Mutations in an antibody Fv against a DUF4250 protein

The antibody covered a mostly helical patch on a DUF4250 domain-containing protein from Aeromonadaceae. A short acidic loop ran between two helical stretches, the second offering an arginine followed by mostly small residues, and another arginine reached in from near the N-terminus. All structures and changes in binding described here were predicted by computation, and none was checked by experiment.

Target sequence: MDRAQLERMDTHMVLSILNEKLRIECDSLDALLSRYELDRGWLSARMAQIGYRYDSQSNQFRAA

Starting Fv, numbered sequentially along each chain: VH: QITLKESGPTLVKPTQTLTLTCTFSGFSVTSSGFRASWIRQPPGKALEWLALIYASDSQPNNPSLKSRLTVTKDTSKNQVVLTMTNMDPVDTATYYCARLTSDGYFDYWGQGTLVTVSS VL: DIQMTQSPSSLSTSVGDRVTITCRASQGIIDYLAWYQQKPGKAPKLLIYEASELASGVASRFSGSGSGTDFTFTISSLQPEDVATYFCQQGYGDTRTFGQGTKLEIK

At the start, heavy-chain R35, Y54 and S56 held the target loop of E37, L38 and D39, while CDR-H3 met target R40. Light-chain Y32, Y92 and G93 lay along the target helix from R40 to A45, and light-chain D94 and R96 formed salt bridges with target R3 and D39, respectively. Each mutant was compared with its parent, the best design up to that point.

Heavy-chain P60->N, in CDR-H2, gave a predicted gain and became the parent. Both residues only grazed target R3. Elsewhere, heavy-chain S102 settled against target L33, while heavy-chain Y54 lost its packing on target R3 and light-chain R96 its salt bridge. Replacing a rigid proline may have let the loop adjust, but the contacts offered no direct explanation.

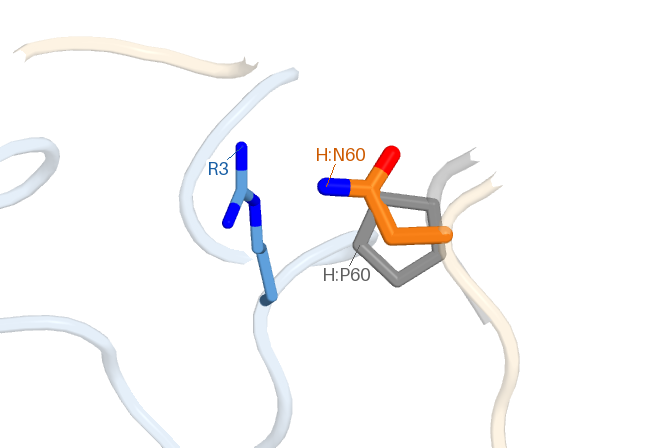
Heavy-chain P60->N beside target R3, with the old binder laid onto the new pose, the old side chain gray, the new one orange and the target blue. Only one of the repeated predictions is pictured each time, with dashes for its possible hydrogen bonds; the text follows the consensus of the predictions, so the two can differ.

Light-chain G93->E, in CDR-L3, left predicted binding about the same and was not kept. The glycine had shared a backbone hydrogen bond with target G41, whereas glutamate found no lasting partner. The salt bridge from light-chain R96 to target D39 returned, perhaps in compensation.

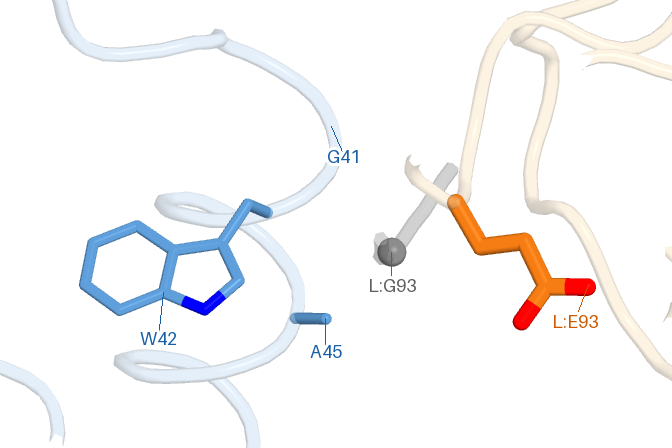
Light-chain G93->E with target G41, W42 and A45.

The light-chain Y92->K mutant underperformed in silico. This CDR-L3 tyrosine had rested on target A45. Lysine lay against target G41 instead and made a backbone hydrogen bond with target W42, while neighbouring light-chain G93 lost its bond to G41. A flexible, charged side chain probably covered the helix less well than a broad ring.

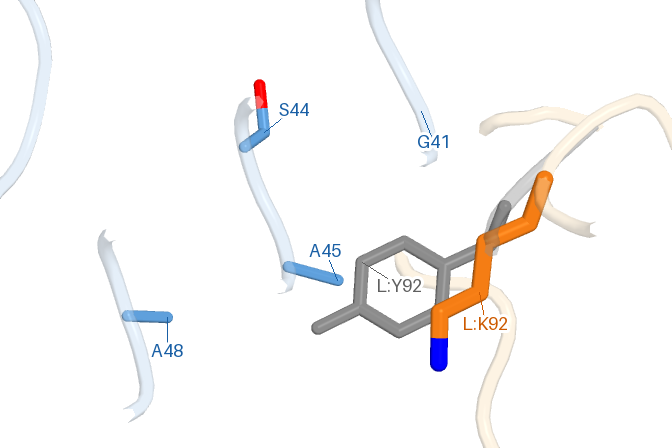
Light-chain Y92->K with target G41, S44, A45 and A48.

Heavy-chain Y54->F, in CDR-H2, was predicted to bind more weakly. The ring still touched target E37 but lost both its packing and its hydrogen bond with target D39, which also lost its salt bridge to heavy-chain R35. Phenylalanine lacks only the hydroxyl, so that group appeared to help secure the acidic loop.

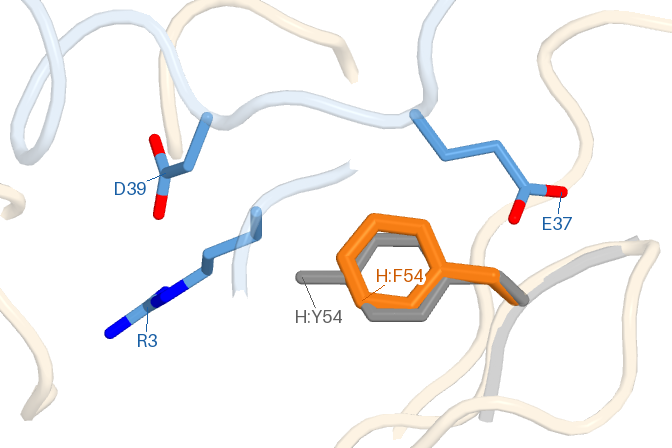
Heavy-chain Y54->F with target R3, E37 and D39.

A predicted loss followed light-chain Y92->N. Where tyrosine had leaned on target A45, asparagine only brushed target G41 and A45, and the backbone bond from light-chain G93 disappeared again. The small polar amide seemed unable to supply the surface of the ring.

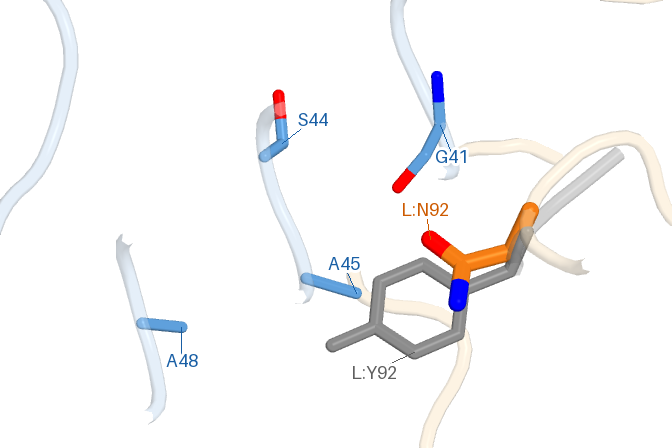
Light-chain Y92->N with target G41, S44, A45 and A48.

Heavy-chain R35->T, in CDR-H1, brought a large predicted loss. Arginine had hydrogen-bonded to the backbone of target L38 and paired with the charge of target D39. Threonine has neither the reach nor the charge for this, a likely cause, although the mutant complex could not be modelled reliably enough to read its contacts.

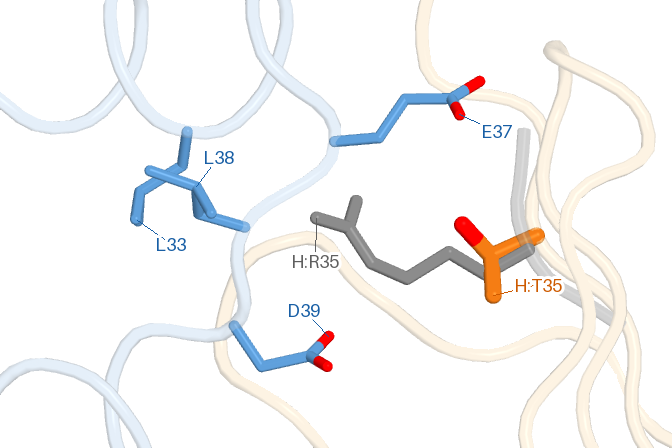
Heavy-chain R35->T laid onto the parent's pose, with target L33, E37, L38 and D39.

Light-chain Y32->L, in CDR-L1, outperformed the parent in silico and was carried forward. Tyrosine had covered target R40, G41 and S44 and hydrogen-bonded to S44, while leucine touched only R40. That arginine changed partners, leaving heavy-chain D103 for salt bridges with light-chain D31 and E50. The new pairings may have contributed, and a smaller footprint at this position evidently carried no net penalty in the model.

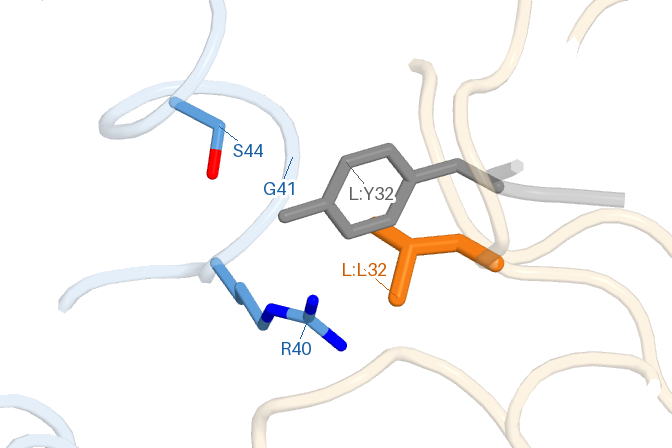
Light-chain Y32->L with target R40, G41 and S44.

On this new parent, heavy-chain Y54->F again underperformed in silico. Packing against target E37 survived, but the hydrogen bond to target D39 was lost, and a restored salt bridge from light-chain R96 did not make up for it. Heavy-chain R35 kept its contacts this time, which strengthened the case for the hydroxyl itself.

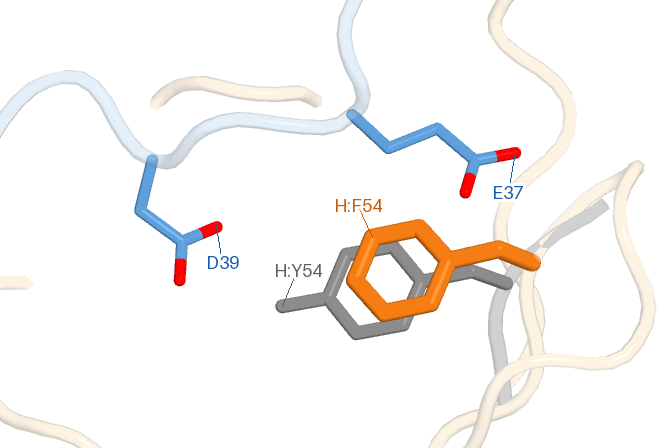
Heavy-chain Y54->F with target E37 and D39.

Heavy-chain G33->D, in CDR-H1, weakened predicted binding. Both residues made only glancing contact with target S34, though light-chain D94 moved close to the like charge of target E7. The local contacts did not explain the loss.

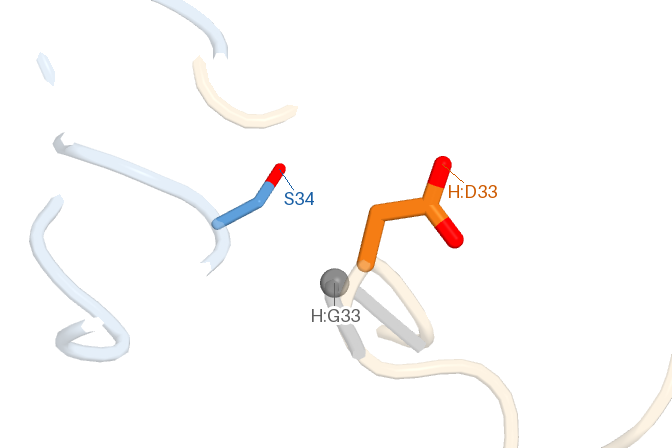
Heavy-chain G33->D with target S34.

With heavy-chain S56->N, in CDR-H2, came a predicted loss. Serine had hydrogen-bonded to target E37 through both backbone and side chain, whereas asparagine merely rested against it. Heavy-chain Y54 and A55 lost their hold on that glutamate too. An amide can donate hydrogen bonds, but here it apparently lacked the geometry to do so.

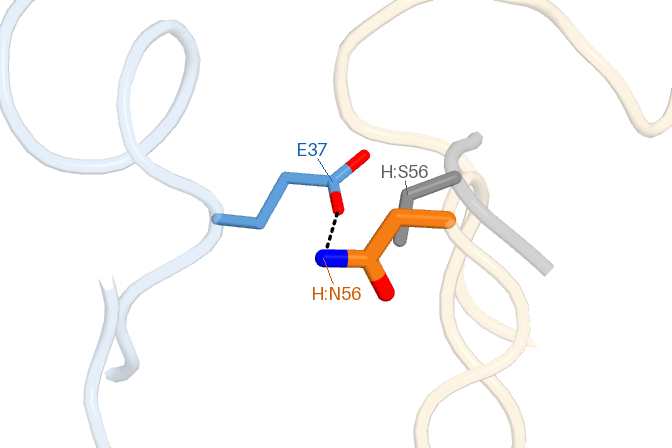
Heavy-chain S56->N with target E37.

Light-chain L32->F was level with the parent in silico, so leucine stayed. The ring added packing on target G41 and S44, and target R40 traded light-chain D31 for heavy-chain D103. Since phenylalanine matched leucine while restoring much of the tyrosine arrangement, the earlier gain may have owed more to removing the hydroxyl than to shrinking the side chain.

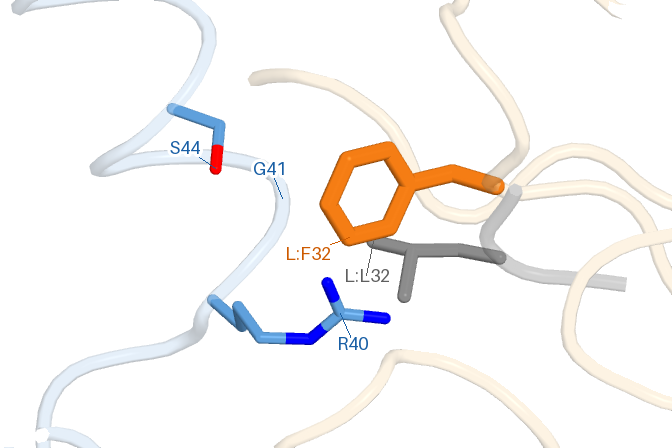
Light-chain L32->F with target R40, G41 and S44.

The light-chain Y92->L mutant was predicted to bind more weakly. Tyrosine had spanned target G41 and A45 in this parent, but leucine reached only G41. New packing of light-chain I30 on target S44 did not compensate, suggesting that hydrophobicity at position 92 was insufficient without the ring's reach.

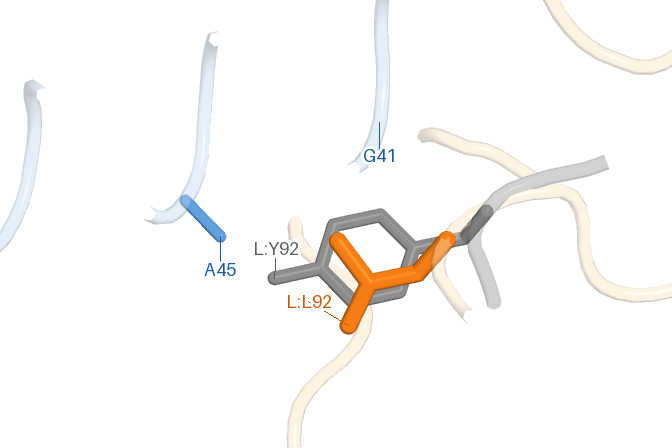
Light-chain Y92->L with target G41 and A45.

Heavy-chain Y54->G underperformed by a wide margin in silico. Removing the side chain cost both the packing on target E37 and the hydrogen bond to target D39. Heavy-chain R35 also lost the bonds it had made in the parent to the backbones of target L33 and L38. The loss exceeded that with phenylalanine, implying that the ring mattered as well as its hydroxyl.

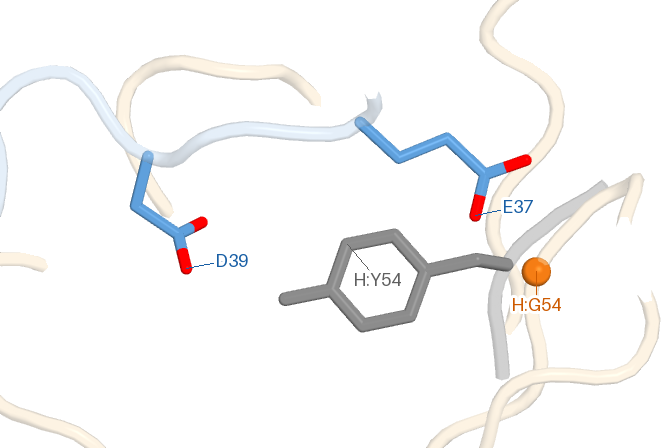
Heavy-chain Y54->G with target E37 and D39.

Light-chain R96->Y, in CDR-L3, was predicted to bind more tightly and became the parent. Neither residue did more than skim target D39. Around it, heavy-chain Y54 gained packing on target D39 and a hydrogen bond to target R3, and light-chain Y92 gained packing on target S44, although light-chain E50 lost its salt bridge. The benefit was probably indirect, through better seating of those other tyrosines.

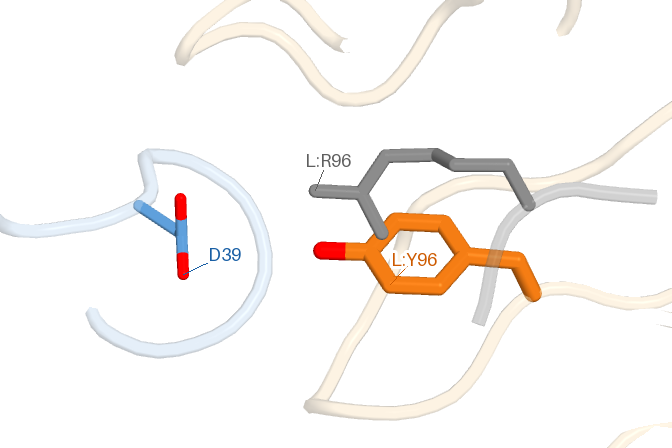
Light-chain R96->Y with target D39.

Heavy-chain S56->E made no appreciable difference to predicted binding and was set aside. It replaced serine's hydrogen bonds to target E37 with a nearby negative charge, normally a poor trade. However, E37 found new hydrogen bonds with heavy-chain S32 and G33, and heavy-chain D103 paired again with target R40. These gains, absent with asparagine, may have absorbed the cost.

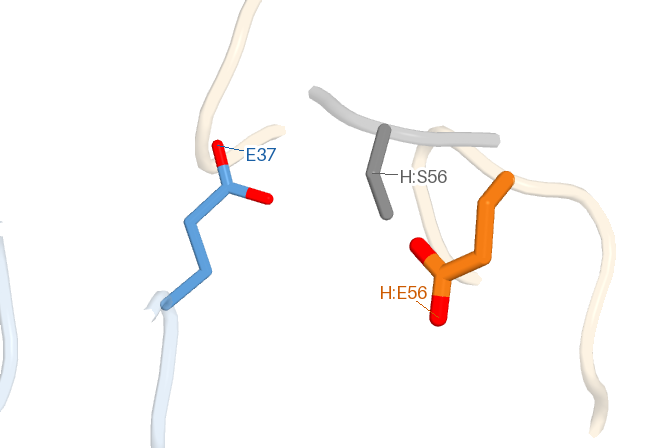
Heavy-chain S56->E with target E37.

Light-chain Y92->L, repeated on the current parent, gave another predicted loss. Packing on target S44 and A45 gave way to contact with target G41, and light-chain G93 lost its backbone bonds to target G41 and W42. Every replacement of this tyrosine had given up the packing on A45, making it a likely source of the residue's value.

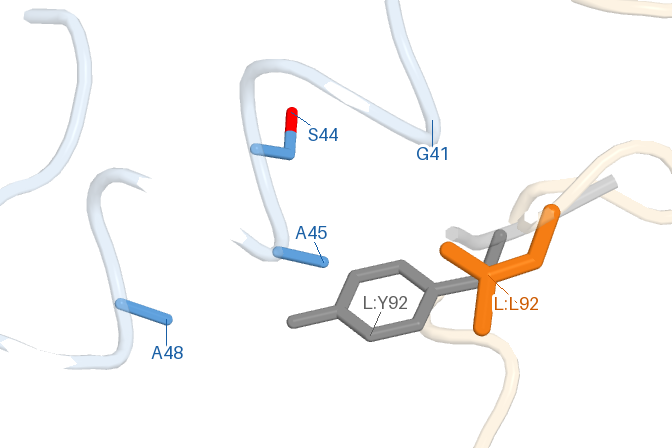
Light-chain Y92->L with target G41, S44, A45 and A48.

Light-chain G91->E, in CDR-L3, was predicted to bind far more weakly. Glycine had lightly touched target G41, and glutamate only grazed target R40 and G41, forming no salt bridge. Despite some new contacts elsewhere, light-chain Y92 left target S44 and heavy-chain Y54 lost its bond to target R3. These shifts hardly accounted for so large a loss, and the site may have lacked room for a charged side chain.

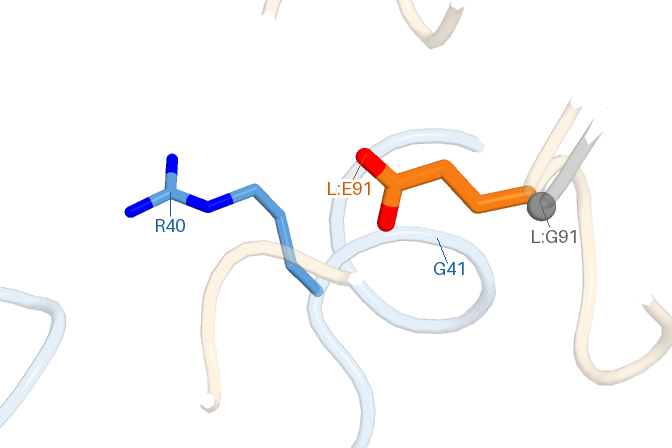
Light-chain G91->E with target R40 and G41.

Heavy-chain R35->N produced a large predicted loss. Asparagine kept no stable contact with the target, giving up the bond to the L38 backbone and the salt bridge with D39, and heavy-chain Y54 stopped packing on that aspartate. As with threonine, a short neutral residue seemed unable to stand in for arginine.

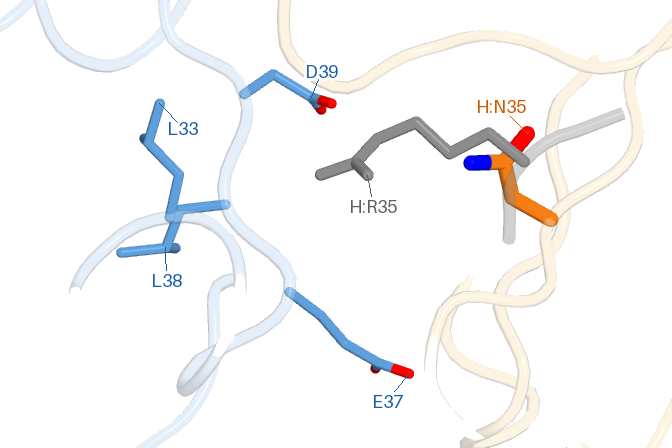
Heavy-chain R35->N with target L33, E37, L38 and D39.

The best design combined heavy-chain P60->N with light-chain Y32->L/R96->Y. It far outperformed the starting Fv in silico, and its interface was modelled with confidence.

Final Fv: VH: QITLKESGPTLVKPTQTLTLTCTFSGFSVTSSGFRASWIRQPPGKALEWLALIYASDSQNNNPSLKSRLTVTKDTSKNQVVLTMTNMDPVDTATYYCARLTSDGYFDYWGQGTLVTVSS VL: DIQMTQSPSSLSTSVGDRVTITCRASQGIIDLLAWYQQKPGKAPKLLIYEASELASGVASRFSGSGSGTDFTFTISSLQPEDVATYFCQQGYGDTYTFGQGTKLEIK

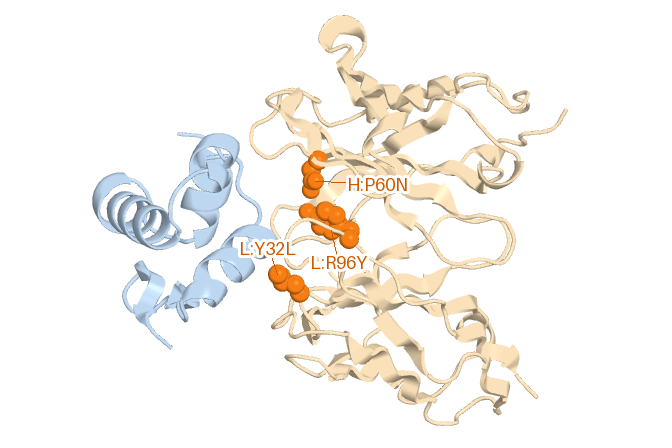
The whole final complex, with the target pale blue, the binder pale orange and the side chains that differ from the start as orange spheres.

The predictions favored a binder that met the target's acidic loop with a long positive side chain and well-placed hydrogen-bond donors. That meant arginine at heavy-chain 35 for target L38 and D39, and tyrosine, with both ring and hydroxyl, at heavy-chain 54 for target E37 and D39. Serine at heavy-chain 56 suited target E37, though glutamate was tolerated. Along the adjoining helix, they favored tyrosine at light-chain 92 over target S44 and A45, and a nonpolar leucine or phenylalanine at light-chain 32 against target R40. Asparagine at heavy-chain 60 and tyrosine at light-chain 96 helped despite making little direct contact.

The predictions argued against shortening heavy-chain R35, trimming heavy-chain Y54, removing the ring of light-chain Y92 or placing asparagine at heavy-chain 56. They also disfavored acidic side chains in place of the glycines at heavy-chain 33 and, especially, light-chain 91, even though those glycines scarcely met the target.